A minibinder on the surface of PilT

The binder covered a surface of the twitching motility protein PilT from Alphaproteobacteria, formed by helices, short strands and loops from both ends of the chain shown, which may be a single domain. The binder, 84 residues long, met it with one helix and the adjoining strands. All structures and binding changes described here were predicted by computation, and none was observed.

Target sequence: MTVLRQQDDIAISAATLTKMLIVAGQRGIAAEAETPIAGLDVEIVPVTPASARRAAAAYARWGKGAHPASLNFGDCFAYELARRRDCPLLFVGGDFAQTDVMPAL

Starting binder: MSESFEERIKIRLNSGDTEVEAEIPIRATRRPGRPWQVKVFIIRRRRDGEIEEEEVFSRPREEPPSESELRAAALLALQKLFSQ

The two are predicted to dock like this:
Amino acid sequence: MTVLRQQDDIAISAATLTKMLIVAGQRGIAAEAETPIAGLDVEIVPVTPASARRAAAAYARWGKGAHPASLNFGDCFAYELARRRDCPLLFVGGDFAQTDVMPAL
Amino acid sequence: MSESFEERIKIRLNSGDTEVEAEIPIRATRRPGRPWQVKVFIIRRRRDGEIEEEEVFSRPREEPPSESELRAAALLALQKLFSQ
Repeated sequence: MTVLRQQDDIAISAATLTKMLIVAGQRGIAAEAETPIAGLDVEIVPVTPASARRAAAAYARWGKGAHPASLNFGDCFAYELARRRDCPLLFVGGDFAQTDVMPAL
Repeated sequence: MSESFEERIKIRLNSGDTEVEAEIPIRATRRPGRPWQVKVFIIRRRRDGEIEEEEVFSRPREEPPSESELRAAALLALQKLFSQ
């Protein structure tokens, strides 16, 4: 999931990057994945104790078992970042559409 | 008159079980009097030469997509590509 900040910047949580790299590694393409990610000039936003607590609160509100949006662990970091920065979130599928994030594109 | 532009990311996927070339075309087009249509695709070439094309999403827009929106779309397509 990708957060758009103004028309000139994009950002993802470090947790989102972690998931992307884990999945790429399971496919045997971790090294190949690094170049296209770097080429997109994306800001990697660290997970801090404060952002971790906000992501946990997002799970309590929108997470599996609590809400039809059924966000998973990783989704909550993308949600937290988008809401903290009041920025649109680019996603596919229905999960985030049932939350209060503004969709990008 | 129609307006269009395209961005394309090429990535070579090289694993022990598969060797695949992939491209992520992002196309934005506008026909006169209609909104922009922004489409993002994944094109995969499998080891046996078979080509698979998947449209990741398509969105109408009142304004042309910005460069940052195109980069975000490419990143989303990469996320989907890595999970396949």

Each round made replacements in the template, the best binder up to that point.

The first round replaced R with K at position 59 and A with L at positions 73 and 74. In their presence, predicted binding was enhanced. On a binder strand, K59 kept contact with target L105 but gave up the arginine's hydrogen bonds to the target backbone. On the helix, L73 rested against target L90 and L105, which alanine had only grazed, and L74 stayed on target L40. Fuller hydrophobic contact may have outweighed the lost bonds. This variant became the template.

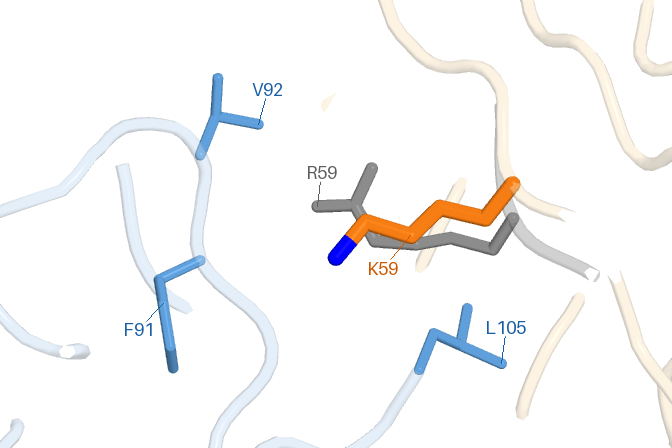
R to K at position 59 near target F91, V92 and L105, with the old side chain gray, the new one orange and target residues blue. Dashes in these pictures mark polar contacts in a single prediction; some don't hold up in repeat predictions, and the text doesn't count them.

Next came L to F at position 13, A to I at 22 and S to T at 66. With these, the complex was expected to be less stable. The strand residue F13 retained target I29 and reached E32, while I22 and T66 made no lasting contact. Binder F82 exchanged target I37 for V23, so the larger ring may have shifted the neighboring fit. The template stood.

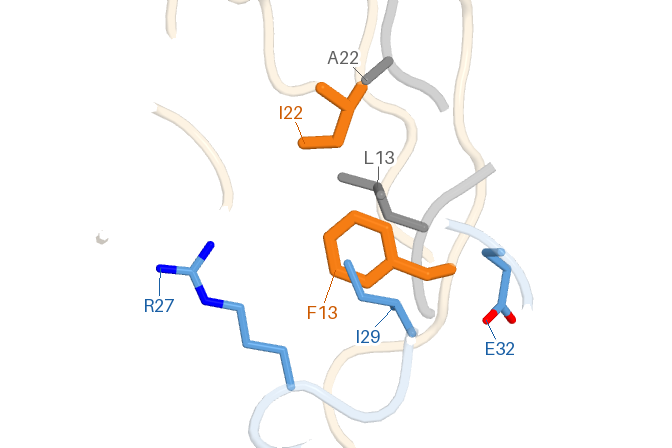
L to F at position 13 and A to I at 22, with target R27, I29 and E32.

For R to E at positions 44 and 47, the model indicated improved binding. Neither arginine had held the target, but E44, on a strand, formed a salt bridge with target R27, a plausible source of the gain. E47 remained free in its loop, and binder S15 gained hydrogen bonds to target G28 and E32. Both replacements entered the template.

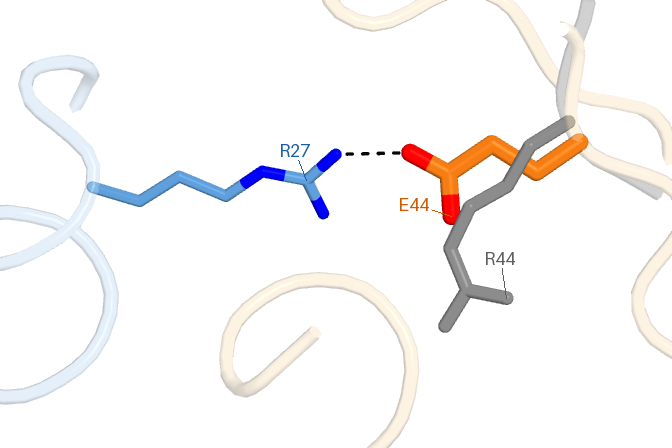
R to E at position 44, with target R27.

In the presence of S to R at position 68, A to Y at 72 and L to T at 81, predicted binding was greatly diminished. The binder could no longer be placed reliably, and the variant was dropped. S68 had lain against target R5, Q7 and D8, and A72 against V3, so these helix sites may have lacked room for large side chains.

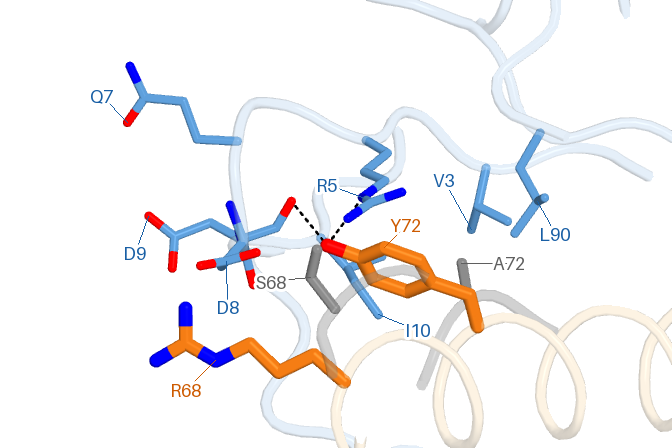
A to Y at position 72 and S to R at 68, with target V3, R5, Q7 and D8.

Once the binder acquired S to K at position 66, E to A at 69 and L to V at 81, the modelled complex was less stable. A69 still touched target R5 and L105 but could not form the glutamate's salt bridge to R5, a possible cost. K66 only brushed target Q7, and V81 preserved the backbone hydrogen bond to target R27. None was kept.

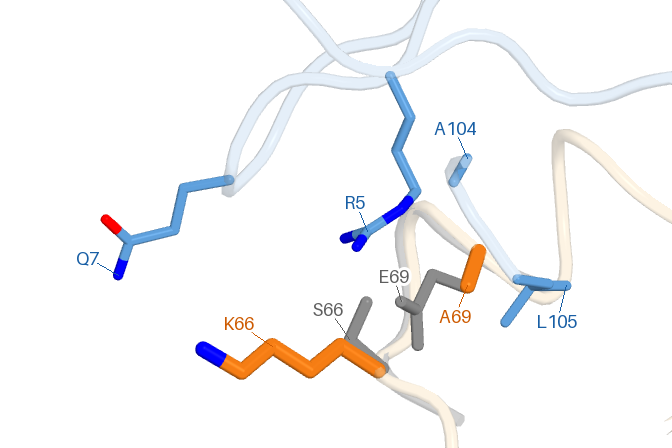
E to A at position 69 and S to K at 66, with target R5, Q7 and L105.

Model output for E to V at position 44, L to V at 73 and L to M at 76 showed severely impaired binding. V44 lost the bridge to target R27, and the shorter V73 scarcely reached target L90 and L105, whereas M76 kept the leucine's partners. The losses at 44 and 73 undid contacts from earlier gains, and either could have contributed. The template was retained.

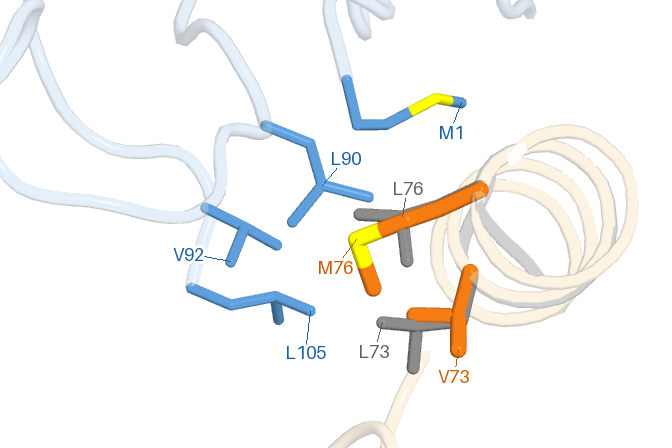
L to M at position 76 and L to V at 73, with target M1, L90, V92 and L105.

With V to Q at position 20, L to W at 78 and Q to E at 84, predicted binding fell sharply. No dependable arrangement emerged, and the variant was discarded. Binder V20 had lain on target R27 and I29, and L78 on target P36. Added polarity at the former or bulk at the latter may have spoiled the fit.

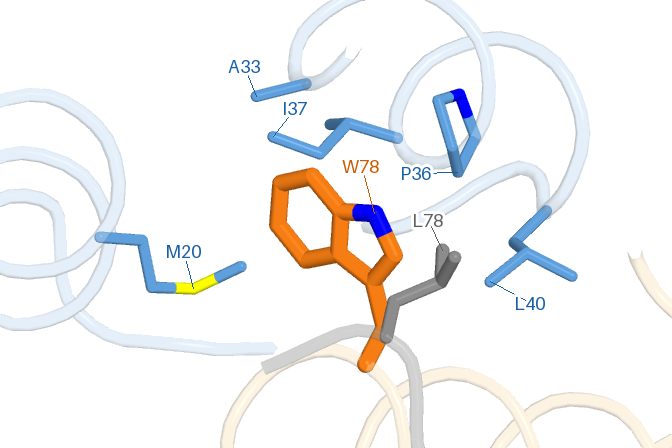
L to W at position 78, with target A33, P36, I37 and L40.

The following round brought S to T at position 66, S to A at 68 and Q to N at 84, and the complex was predicted to be more stable. A68 kept target D8 but lost the serine's contacts with R5 and Q7, while T66 and N84 contributed little contact. Even the bridge from binder E69 to target R5 lapsed. The contacts did not explain the gain, but the variant became the template.

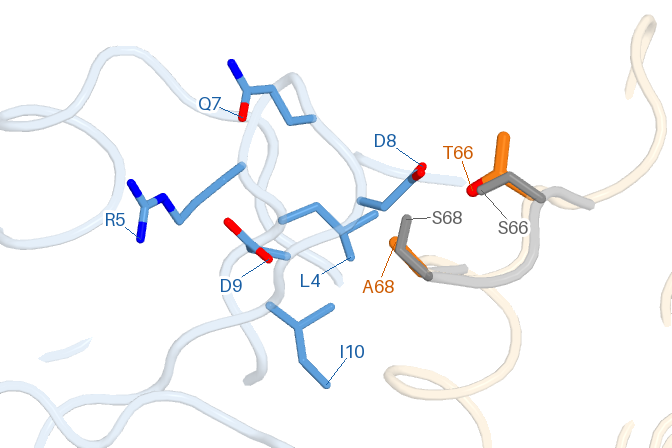
S to A at position 68 and S to T at 66, with target R5, Q7 and D8.

For I to V at position 9 and L to F at 13, the model gave impaired binding. V9 only skimmed target P36. F13 left P36 for target R27, and binder S15 lost its hydrogen bonds to target G28 and E32. Phenylalanine had now accompanied two setbacks, suggesting that leucine suited this site better. Neither replacement was kept.

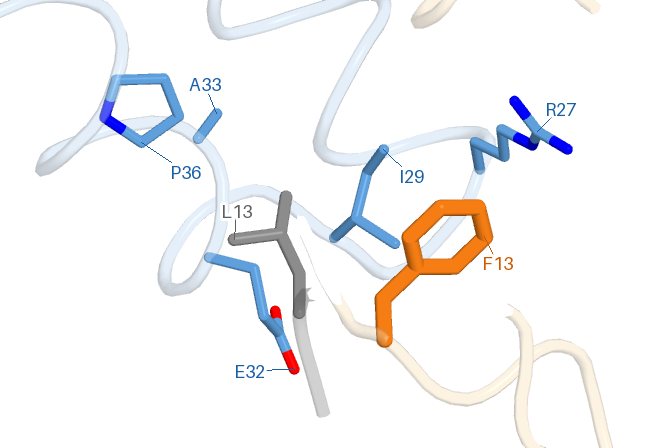
L to F at position 13, with target R27, I29, E32 and P36.

In the presence of L to K at position 75, Q to M at 79 and F to R at 82, computed binding was far weaker. The complex had no trustworthy geometry, and the template stayed. Binder L75 had nestled among target I12, M20, L40 and V42, and F82 among M20, A24, I29, A33 and I37. Burying charges in such nonpolar surroundings was probably costly.

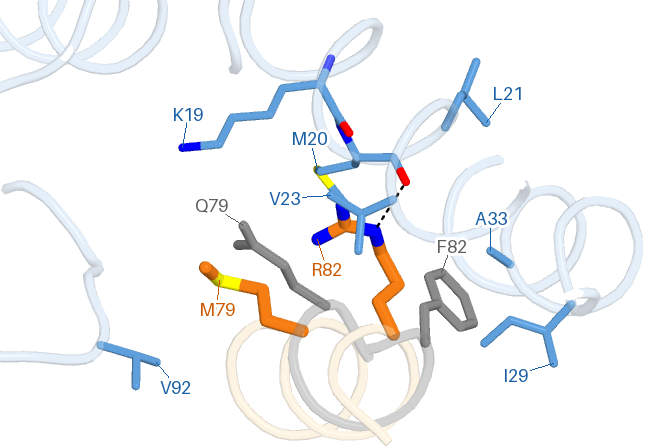
F to R at position 82 and Q to M at 79, with target M20, V23, I29 and A33.

Given A to G at position 72 and F to V at 82, the complex was expected to be much less stable. V82 reached target A24 and I29 but no longer M20, A33 or I37, apparently underfilling the site. G72 lost firm contact with target T2, and glycine may also have loosened the helix. The variant was set aside.

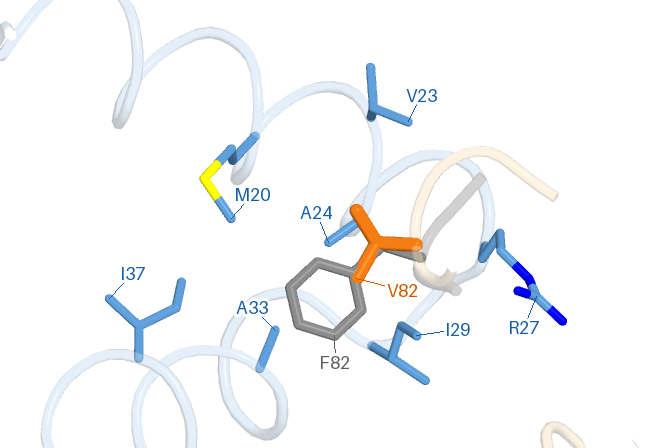
F to V at position 82, with target M20, A24, I29, A33 and I37.

Model output for M to D at position 1, I to V at 9 and R to V at 27 showed improved binding. None of these binder positions held the target before or after. Binder T18 took up target I29 as L13 released it, and S15 let go of target E32, changes that offered no clear explanation. All three replacements joined the template.

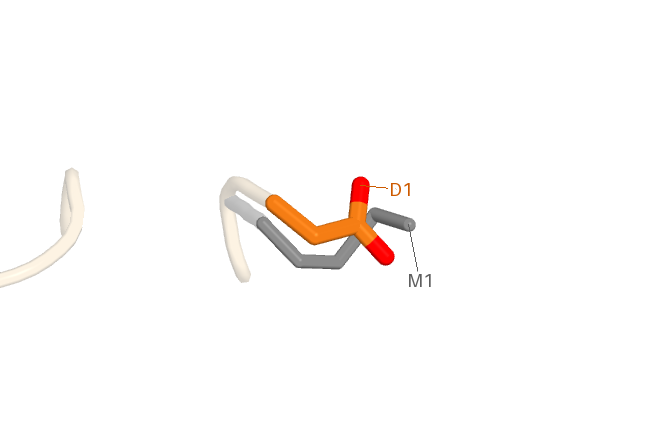
M to D at position 1, with no target residue close enough to be drawn.

With R to W at position 61, E to D at 67 and E to L at 69, predicted binding was diminished. W61 stayed on target L105, and D67 remained free. The template had regained the salt bridge from E69 to target R5, which L69 could not make, and binder L73 also slipped from target L105. Either loss may have mattered, and the template stood.

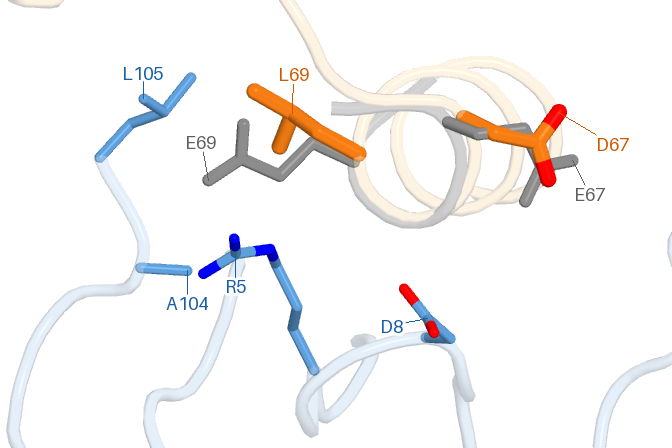
E to L at position 69 and E to D at 67, with target R5, D8 and L105.

After S to N at position 15, V to Y at 20 and E to Q at 69, the modelled complex was far less stable. In its loop, N15 lost the hydrogen bond to the target G28 backbone. Y20 traded nonpolar contact with target R27 and I29 for a hydrogen bond to R27, and neutral Q69 released target R5. The new bond apparently could not compensate, and none was kept.

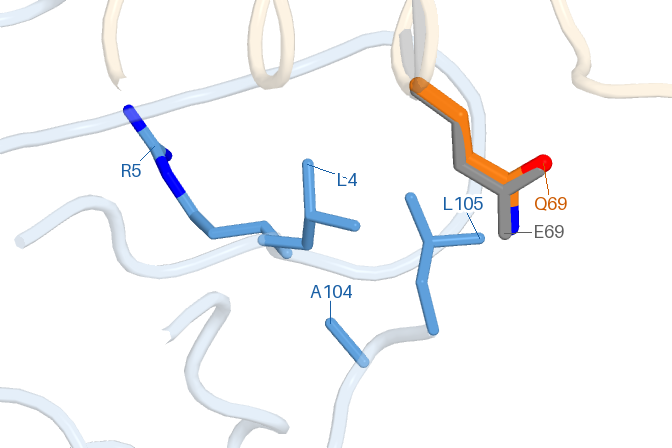
E to Q at position 69, with target R5 and L105.

For V to W at position 20, E to W at 69 and L to W at 75, the model indicated severely impaired binding. It found no convincing placement, and the variant was dropped. The site around binder L75, lined by target V3, I12, M20, L40 and V42, may have been too tight for an indole, though any of the tryptophans could have been responsible.

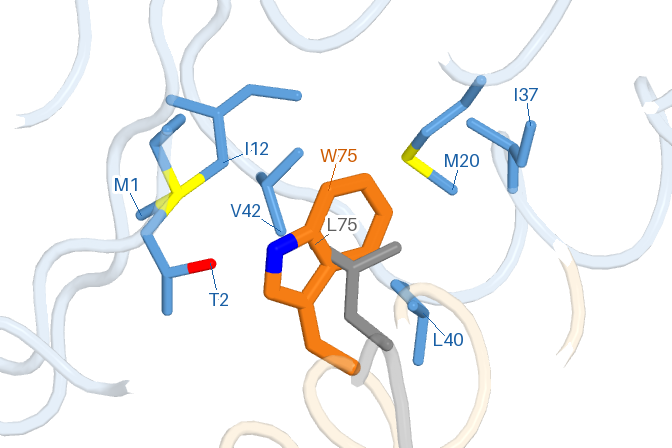
L to W at position 75, with target I12, M20, L40 and V42.

In the presence of V to L at position 20, E to V at 44 and Q to E at 79, predicted binding was greatly reduced. L20 lost target I29, V44 again forfeited the bridge to target R27, and E79 set a charge against target M1 and M20. This second decline with V44 supported a role for the bridge without isolating it. The template was unchanged.

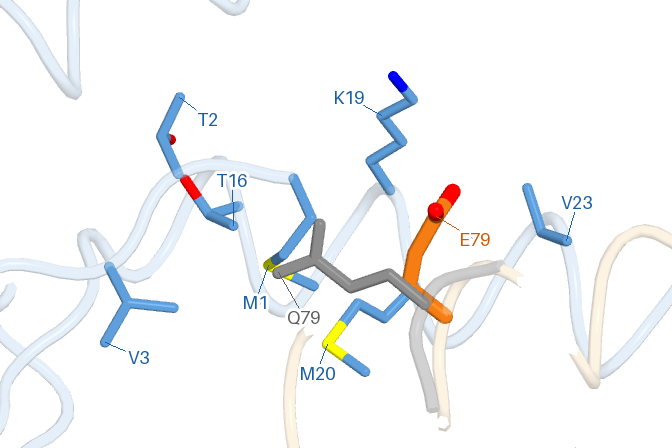
Q to E at position 79, with target M1, T2 and M20.

On acquiring V to I at position 56, A to S at 68 and R to E at 71, the binder was expected to form a much less stable complex. R71 had hydrogen-bonded to the backbone of target D8, L40 and D41 while lying on I10 and L40. E71 made none of those bonds, as expected of a carboxylate facing carbonyl oxygens. I56 remained marginal and S68 recovered its bond to target Q7, leaving position 71 the likeliest cause. The variant was discarded.

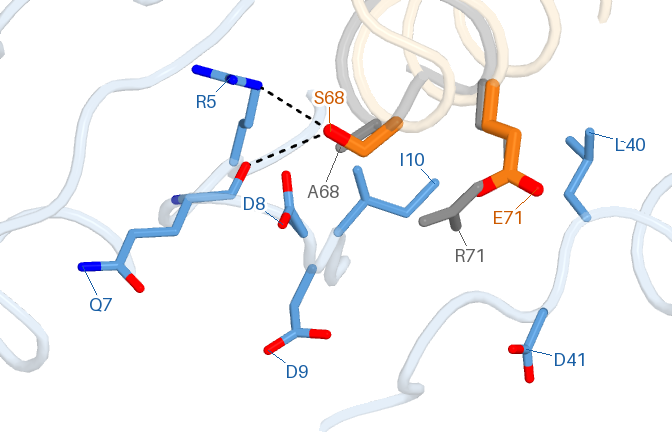
A to S at position 68 and R to E at 71, with target Q7, D8, I10, L40 and D41.

Model output for E to P at position 67, L to N at 73 and F to P at 82 showed greatly impaired binding. The binder's position became uncertain. The replacements removed the hydrophobic side chains facing target L90 and L105 and the M20 site, and proline could have distorted the helix. The template stayed.

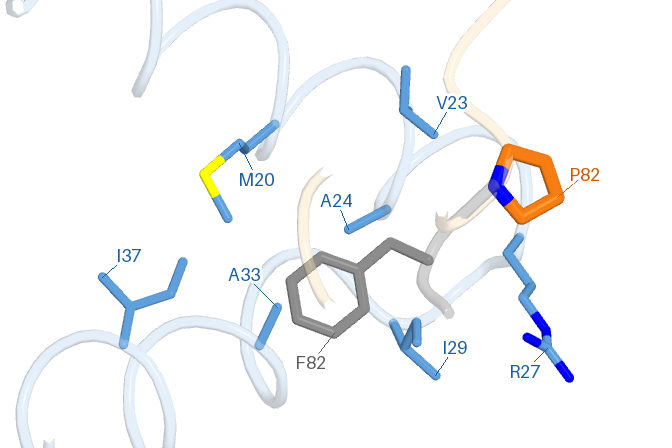
F to P at position 82, laid onto the earlier design's pose, with target M20, A24, I29 and I37.

The best design was the template from the twelfth round, with a confidently modelled interface and far better predicted binding than the start. It carried D1, V9, V27, E44, E47, K59, T66, A68, L73, L74 and N84.

Final binder: DSESFEERVKIRLNSGDTEVEAEIPIVATRRPGRPWQVKVFIIERREDGEIEEEEVFSKPREEPPTEAELRALLLLALQKLFSN

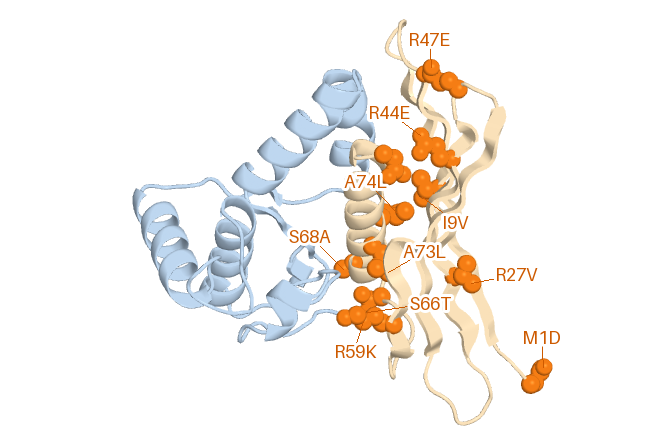
The final complex, with the target pale blue, the binder pale orange and side chains that differ from the start as orange spheres.

The predictions favored a well-fitted hydrophobic helix on this target, though no replacement was tested alone. Binder L75 and F82 filled the sites on either side of target M20, and L74 and L78 covered target L40 and P36. Binder L73, L76 and F57 lay on the patch formed by target L90, V92 and L105. Small residues suited binder positions 68 and 72, with alanine retained at both, and modest aliphatic ones suited 13 and 20.

Around this core, the predictions favored arginine at binder position 71 for the target backbone, glutamate at 44 for target R27 and, less certainly, glutamate at 69 for target R5. They disfavored variants that removed these charges, put charge at 75, 79 or 82, shortened 73 or 82, added bulk at 13, 20, 68, 72, 75 or 78, or brought glycine or proline into the helix.